User: A tryptophan sits on one of the helices of the binding site on this target, an RxLR effector protein from Phytophthora.

The target sequence is: MQPAFRRNVNTQDIRATPPNPSTHQASTAVLSKRPKDLFELWHEYQIGCGDLKAAKDFTAIERGANKFACSRRKVFWDVVASLVRSGFTSDAAIDKVYSVYGRQLSVSSILVALRADRKNGGHPRLRV

The starting nanobody is: QVQLVESGGGLVQPGGSLRLSCAASGISIRYSIMGWYRQAPGKQRELVARSGFGGYTKYADSVKGRFTISRDNDKSTVYLQMNSLKPEDTAVYYCNIRYLSSSGLSVKTSWGQGTQVTVSS

Here is the predicted structure of the unmutated complex.
């Protein structure tokens, strides 16, 4: 069944509607606590999570307010983006990260491992 | 192709309850943002409730405490439990999904066709 509306509704109609910077934007420009897996981490970056703003859309002020969490997650965001630029879907890129570090590790542990490997140019199996 | 089908609308007296369902096909909803919007005649469409993964939700102030959004990832379905209905809740209710393209770099949106809710004595 097709939506009743034509494709005139773009992705910005709902997200771009806050007309006032003093509204909910500061309260929703935080990163989720304890994402359960790497897929949640990537989806939150790209589309947000419920009322939480997509991290890719954070302003410089909002990134500064979240700088430690943003810094820790950026290593993962960059690896996925790099693999996608090289031809992976994001799901396949994330599966590849899991194949390198193991699905039993927490998100936090995988982020630590990614940062350690970044110091040596990234893990060889994740390089493009 | 992602498609959304709403159901559960109808006529109900003030103070009554309804449960709306929105079934998604063509995608897993596990990592999507799904929501309910409504549009009364002559008015702009407005957000009613939104559900993200991880239990993150948002409600319009006018429905807080009366409406509850929930999801069942195994059935690819989002629900809106509407209690203590008022005549002001009369509208067409639309389901919406925001999700990632297959590449994972583009945000996509799809809408259902809507289901009528009428609250009238």
């Amino acid at each position: 069944m097709q939506p009743a509306f034509r494709r005139n509704v773009n992705t910005q109609d709902i997200r771009a509607t806050p007309p006032n910077p003093s509204t909910h934007q500061a309260s929703t420009a935080v990163l989720s606590k304890r994402p359960k897996d790497l897929f949640e981490l990537w989806h939150e970056y790209q589309i947000g999570c419920g009322d939480l703003k997509a991290a890719k859309d954070f302003t410089a002020i909002e990134r500064g307010a979240n700088k430690f969490a943003c810094s820790r997650r950026k290593v993962f965001w960059d690896v996925v983006a790099s693999l996608v630029r090289s031809g992976f879907t994001s799901d396949a890129a994330i599966d590849k990260v899991y194949s390198v570090y193991g699905r039993q590790l927490s998100v936090s542990s995988i982020l630590v491992a990614l940062r350690a490997d970044r110091k040596n140019g990234g893990h060889p199996r994740l390089r493009v | 192709q992602v498609q959304l089908v709403e159901s559960g609308g109808g006529l109900v007296q003030p103070g009554g309850s309804l449960r709306l369902s929105c079934a998604a096909s063509g995608i897993s909803i596990r990592y999507s943002i799904m929501g309910w919007y409504r549009q009364a005649p002559g008015k702009q469409r407005e957000l009613v409730a939104r559900s993200g993964f991880g239990g993150y939700t948002k409600y319009a102030d006018s429905v807080k405490g009366r409406f509850t959004i929930s999801r069942d990832n195994d059935k690819s379905t989002v629900y809106l439990q509407m209690n203590s209905l008022k005549p002001e809740d009369t509208a067409v209710y639309y389901c919406n999904i925001r999700y990632l393209s297959s590449s994972g770099l583009s945000v996509k949106t799809s809408w259902g066709q809507g289901t009528q809710v009428t609250v009238s004595s």

How do the two meet?

Reply: That tryptophan, target Trp42, meets the binder's CDR3. CDR1 lies along target Asp37 to Cys49, and CDR2 reaches the same helix and the loops flanking it. Numbering is sequential along each chain, not by an antibody scheme. All structures and effects on binding here are computed, and none is measured.

User: What happens with p.Tyr31Val in CDR1 and p.Arg98Gly in CDR3?

Reply: The variant is predicted to bind far worse. Binder Tyr31 hydrogen-bonds to target Asp37 and rests against Asp37, Phe39, Glu40 and His43, while binder Arg98 only grazes target Ile47. Losing the tyrosine seems the likelier cause, but the substitutions come together and the variant cannot be placed reliably.

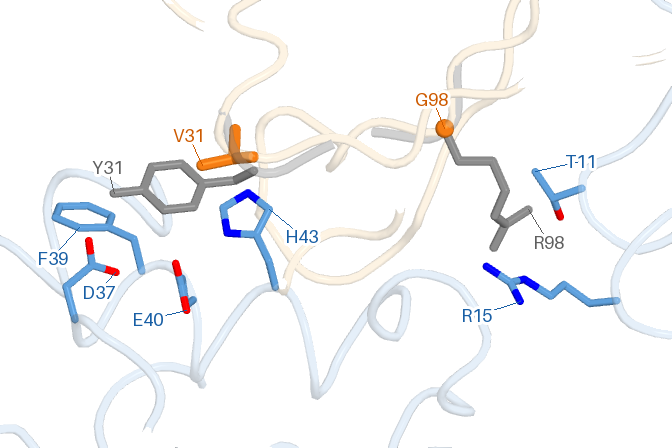
p.Tyr31Val and p.Arg98Gly are laid onto the earlier pose near target Asp37 and His43, with old side chains gray, new ones orange and target residues blue. Here and below, any dashes link polar atoms that lie close in one sampled model; some don't hold up in repeat predictions, and the text doesn't count them.

User: What about p.Gly54Thr in CDR2?

Reply: Predicted binding is about the same. The glycine hardly reaches target Glu40, whereas threonine contacts Glu40 and Cys49. The pose shifts, bringing binder Phe53 to target Ile47 and binder Trp111 to target Pro18 but parting binder Tyr56 from target Cys49, so gains and losses may cancel.

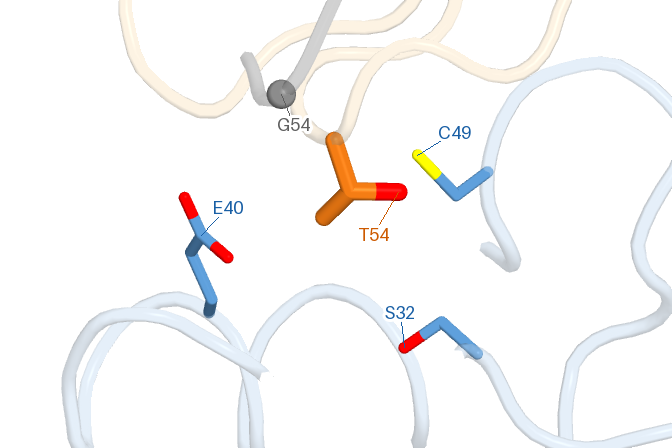
p.Gly54Thr is shown with target Ser32, Glu40 and Cys49.

User: And p.Tyr56Thr, in the same loop?

Reply: The calculation is indifferent to it. Tyrosine lies against target Ser32, Cys49 and Leu52 and hydrogen-bonds to the Lys33 backbone. In a shifted pose, threonine touches target Cys49 and bonds to its backbone, which perhaps compensates.

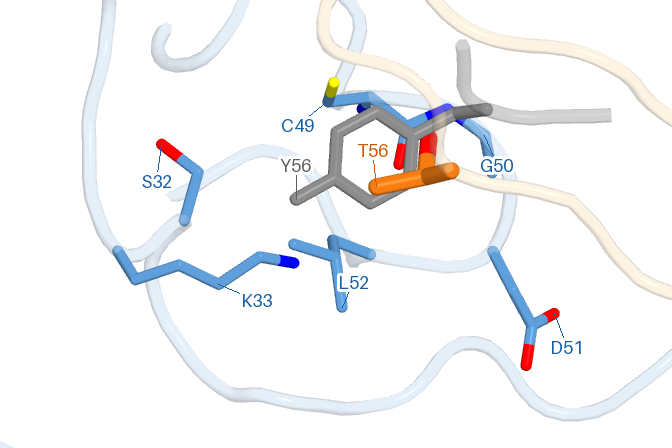
p.Tyr56Thr appears beside target Ser32, Lys33, Cys49 and Leu52.

User: How does p.Ile33Val in CDR1 fare?

Reply: It is favored by the calculation and becomes the template, the design that further substitutions build on. Isoleucine contacts target Ile47, Gly48 and Cys49, and valine keeps only Ile47. The smaller side chain may let the binder settle differently: the pose moves, and binder Arg98 now presses on target Ile47 and hydrogen-bonds to its backbone.

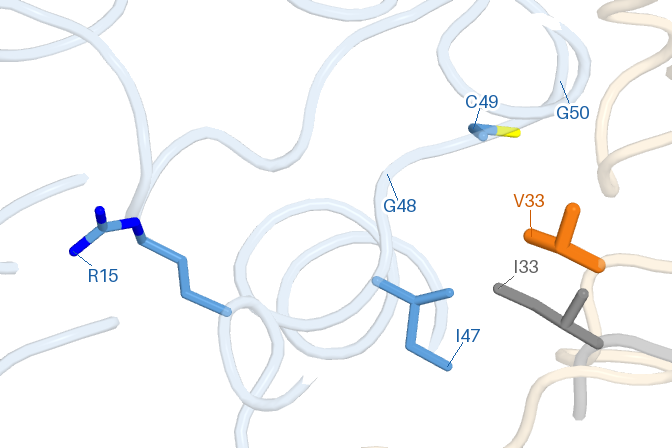
p.Ile33Val is drawn with target Ile47, Gly48 and Cys49.

User: What does p.Lys58Phe in CDR2 do?

Reply: This variant is predicted to bind better, so Phe58 joins Val33 in the template. Lysine hydrogen-bonds to the backbone of target Ala26 and touches Asp51, while phenylalanine lies against both. A rigid ring may cover this patch better than a flexible, charged chain, although binder Arg98 loses its hold on target Ile47.

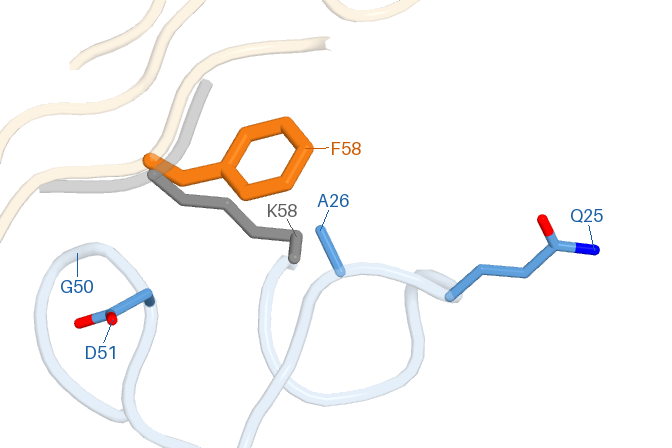
p.Lys58Phe is shown near target Ala26 and Asp51.

User: And p.Leu105Asn in CDR3?

Reply: It leaves predicted binding essentially unchanged. The pose shifts, but asparagine contacts target Val84 as leucine does, suggesting that this contact tolerates a polar residue of similar size.

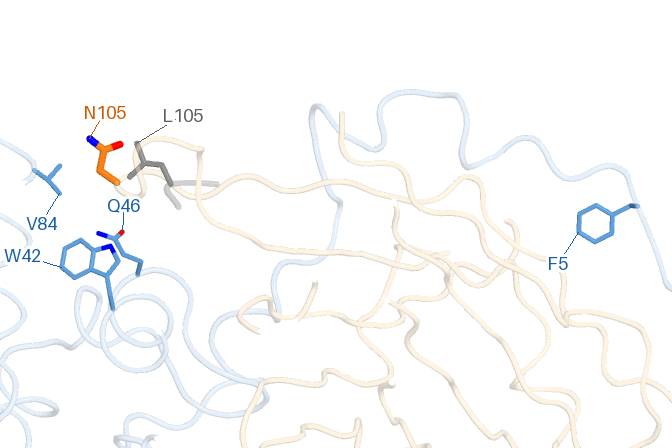
p.Leu105Asn appears with target Trp42, Gln46 and Val84.

User: What about p.Gly54Met with p.Arg98Asn?

Reply: The calculation favors the pair, and both enter the template. Where glycine has no stable contact, methionine reaches target Ser32, Pro35, Glu40, Glu44 and Cys49. Binder residue 98 only brushes target Ile47 before and after. The pose also shifts: binder Arg30 forms a salt bridge with target Asp37, and binder Phe53 and Val107 meet target His43 and Gln46, respectively. Neither substitution can be credited alone.

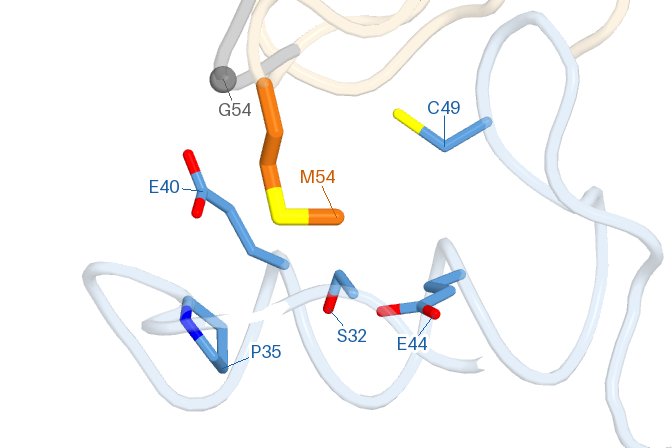
p.Gly54Met is drawn among target Ser32, Pro35, Glu40, Glu44 and Cys49.

User: How does p.Thr57Leu in CDR2 compare?

Reply: It is neither favored nor disfavored by the calculation. Both side chains merely skim target Gly50 and Asp51, so the added hydrophobic surface probably has little to bury against.

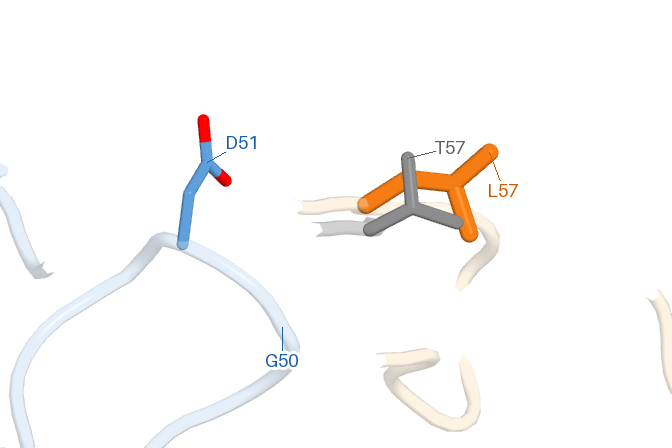
p.Thr57Leu is shown beside target Gly50 and Asp51.

User: What happens with p.Met54Gly?

Reply: The variant is predicted to bind about as well, and the template keeps Met54. Glycine gives up the methionine's contacts, and binder Phe53 leaves target His43 as the pose moves. Those contacts therefore seem dispensable. Binder Asn98 may have contributed to the earlier gain, though its contacts do not explain how.

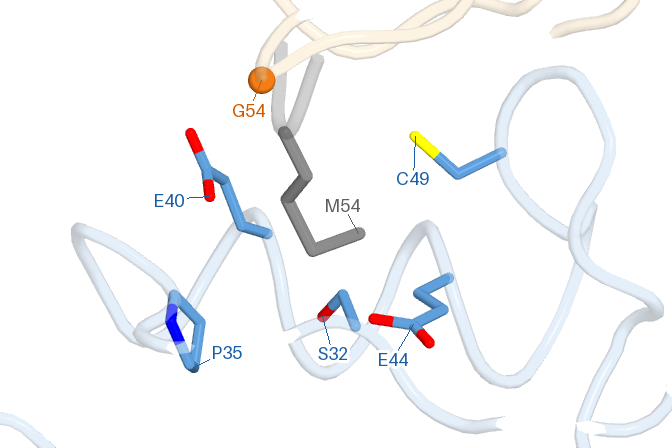
p.Met54Gly appears with target Pro35, Glu40, Glu44 and Cys49.

User: And p.Met54Phe?

Reply: It is strongly disfavored by the calculation. The ring sits against target Arg34, Pro35 and Lys36, keeping only Pro35 of the methionine's partners, and binder Arg50 loses its hydrogen bonds to the backbones of target Ala26 and Gly50. Since glycine, threonine and methionine are all tolerated, rigid bulk is a plausible problem.

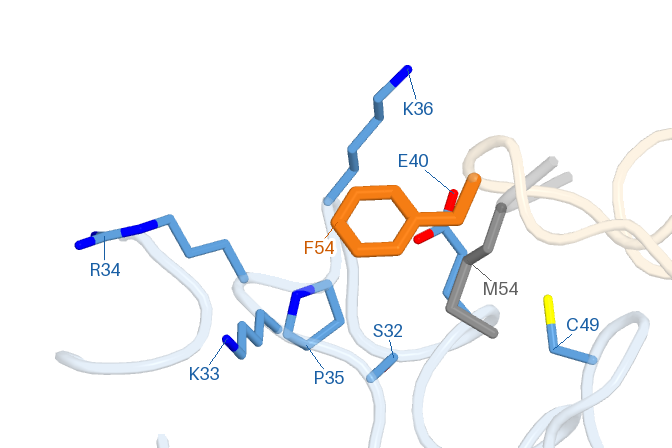
p.Met54Phe is drawn near target Arg34, Pro35 and Lys36.

User: What about p.Val33Tyr together with p.Arg50Asn in CDR2?

Reply: Predicted binding is far worse. In the template, binder Val33 touches target Ile47, and binder Arg50 bonds to the target backbone and leans on target Gly50. Tyrosine may crowd its site and asparagine may fall short, but there is no dependable pose to check.

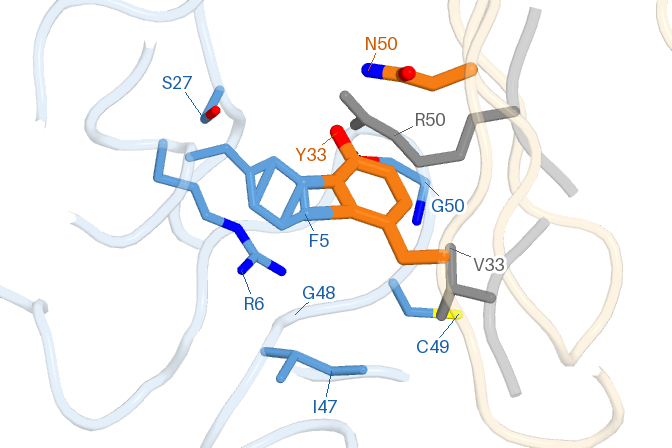
p.Val33Tyr and p.Arg50Asn are shown with target Ser27, Ile47 and Gly50.

User: How do p.Tyr31Asn and p.Arg50Ser fare?

Reply: The calculation strongly disfavors them. They remove both the ring lying on the target helix and the long side chain reaching target Ala26 and Gly50. Either loss could matter, and the variant's placement is too uncertain to give new contacts.

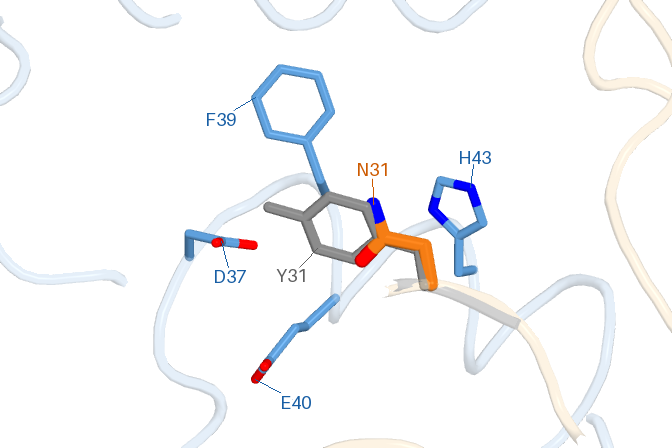
p.Tyr31Asn is laid onto the earlier pose beside target Asp37, Phe39, Glu40 and His43.

User: And p.Arg50Gln alone?

Reply: It is predicted to bind far worse. Glutamine scarcely reaches target Gly50, the backbone hydrogen bonds disappear, and binder Val107 leaves target Gln46 in a shifted pose. Arginine's length and its guanidinium group, a good donor to backbone carbonyls, probably suit these target loops.

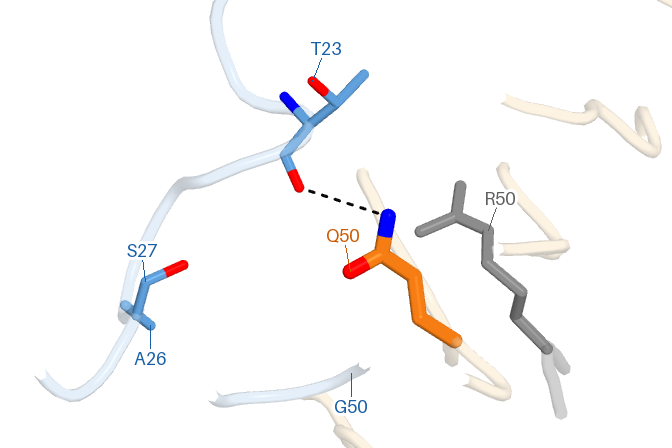
p.Arg50Gln appears near target Ala26, Ser27 and Gly50.

User: What about p.Val33Tyr with p.Leu105Asn?

Reply: This pair is heavily disfavored by the calculation. The template's Val33 contacts target Ile47 and its Leu105 contacts target Trp42 and Val84, but the variant has no trustworthy pose. Because p.Leu105Asn alone is neutral on an earlier template, the bulky tyrosine is the stronger suspect.

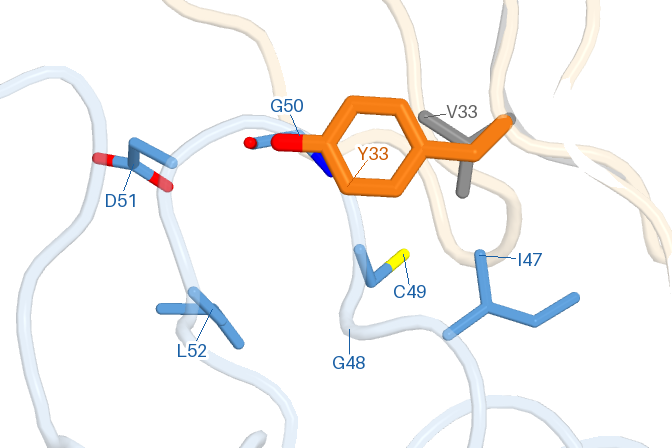
p.Val33Tyr is laid onto the earlier pose by target Ile47, Gly48 and Cys49.

User: What do p.Tyr31Phe and p.Arg50Asn do together?

Reply: The variant is predicted to bind worse. Phenylalanine stays against target Phe39, Glu40 and His43 but lacks the hydroxyl that bonds to Asp37. Asparagine loses the arginine's backbone bonds and only grazes target Gly50. Both losses may contribute.

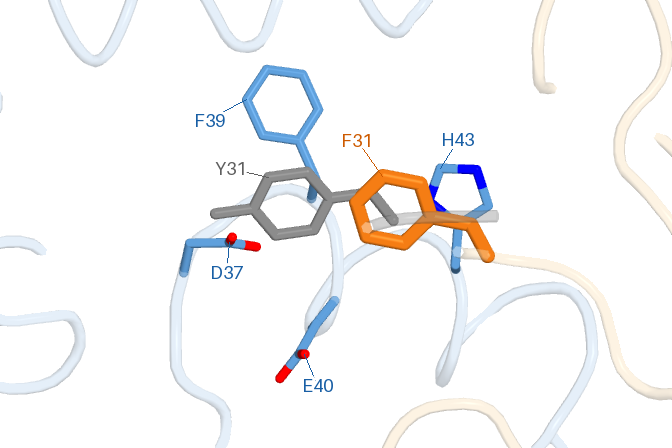
p.Tyr31Phe is drawn with target Asp37, Phe39, Glu40 and His43.

User: How about p.Leu100Tyr in CDR3?

Reply: Predicted binding falls sharply. Leucine fits against target His43, Gln46 and Ile47, while tyrosine trades Ile47 for Trp42. In the shifted pose, binder Tyr31 gains a backbone hydrogen bond with target His43 but no longer rests on target Asp37. Binder Arg30 loses its salt bridge to that aspartate, and binder Ser103 its backbone bond to target Ser90. The larger ring seems to displace both CDR1 and CDR3.

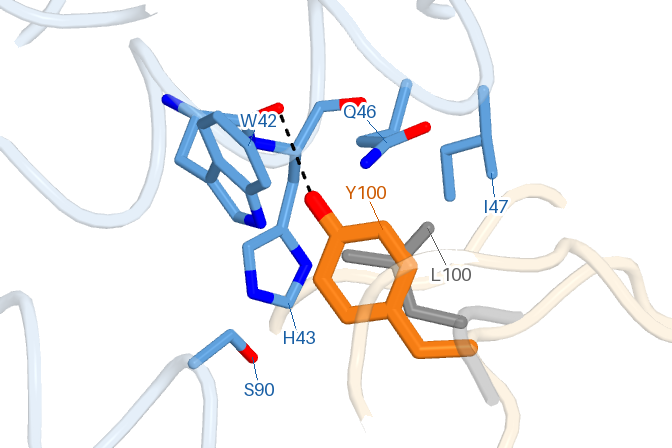
p.Leu100Tyr is shown near target Trp42, His43, Gln46 and Ile47, with the old binder laid onto the new pose.

User: And p.Tyr31Met?

Reply: It is disfavored by the calculation. Methionine keeps contact with target Phe39, Glu40 and His43 but not Asp37, and binder Arg30 loses its salt bridges to target Asp37 and Glu40. Hydrophobic contact alone apparently cannot replace the tyrosine and its hydrogen bond.

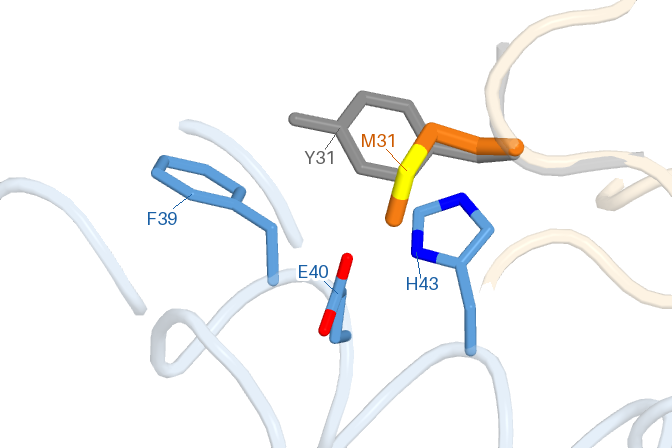
p.Tyr31Met appears by target Phe39, Glu40 and His43, with the old binder laid onto the new pose.

User: What happens with p.Arg50Gly and p.Tyr56Phe?

Reply: The variant is predicted to bind far worse, and its position on the target is unresolved. Glycine removes the side chain that bonds to target Ala26 and Gly50, and phenylalanine lacks the hydroxyl that presumably bonds to target Lys33. Binder position 56 tolerates threonine in the starting design, so the missing arginine probably matters more.

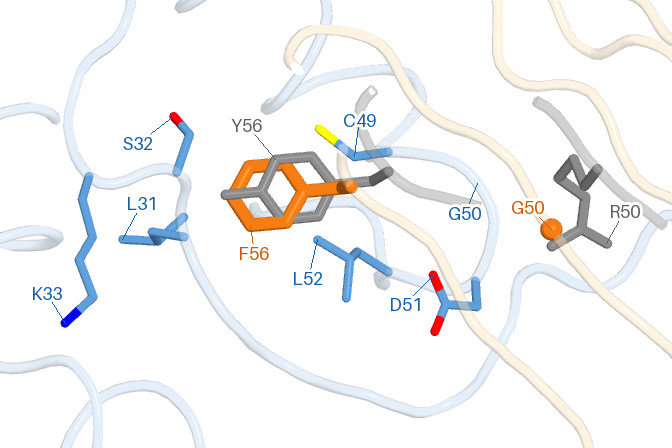
p.Tyr56Phe and p.Arg50Gly are drawn with target Ser32, Lys33, Cys49 and Gly50.

User: Which design is best overall?

Reply: It is the template carrying p.Ile33Val, p.Gly54Met, p.Lys58Phe and p.Arg98Asn. It is predicted to bind far better than the start, with a confidently modelled interface.

Its sequence is: QVQLVESGGGLVQPGGSLRLSCAASGISIRYSVMGWYRQAPGKQRELVARSGFMGYTFYADSVKGRFTISRDNDKSTVYLQMNSLKPEDTAVYYCNINYLSSSGLSVKTSWGQGTQVTVSS

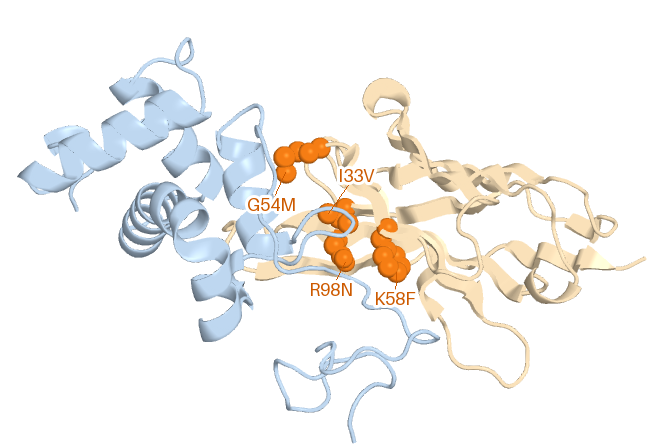
The whole final complex shows the target in pale blue, the binder in pale orange and the side chains that differ from the start as orange spheres.

User: What does this target want from a binder?

Reply: The predictions favor three anchors on the binder. Tyr31 offers a ring to the target helix and a hydroxyl to target Asp37, beside the salt bridges of binder Arg30. Arg50 provides a long hydrogen-bond donor for the backbones of target Ala26 and Gly50. Leu100 sets an aliphatic side chain against target His43, Gln46 and Ile47.

Around these, the calculation favors a small valine at binder position 33, facing target Ile47, and phenylalanine at 58, over target Ala26 and Asp51. Binder Met54 and Asn98 are favored as a pair, though glycine serves about as well at 54, and positions 56, 57 and 105 each tolerate the single substitution tried. The predictions argue against shortening Arg50, replacing Tyr31, or putting a bulky aromatic ring at binder position 54, 100 or probably 33.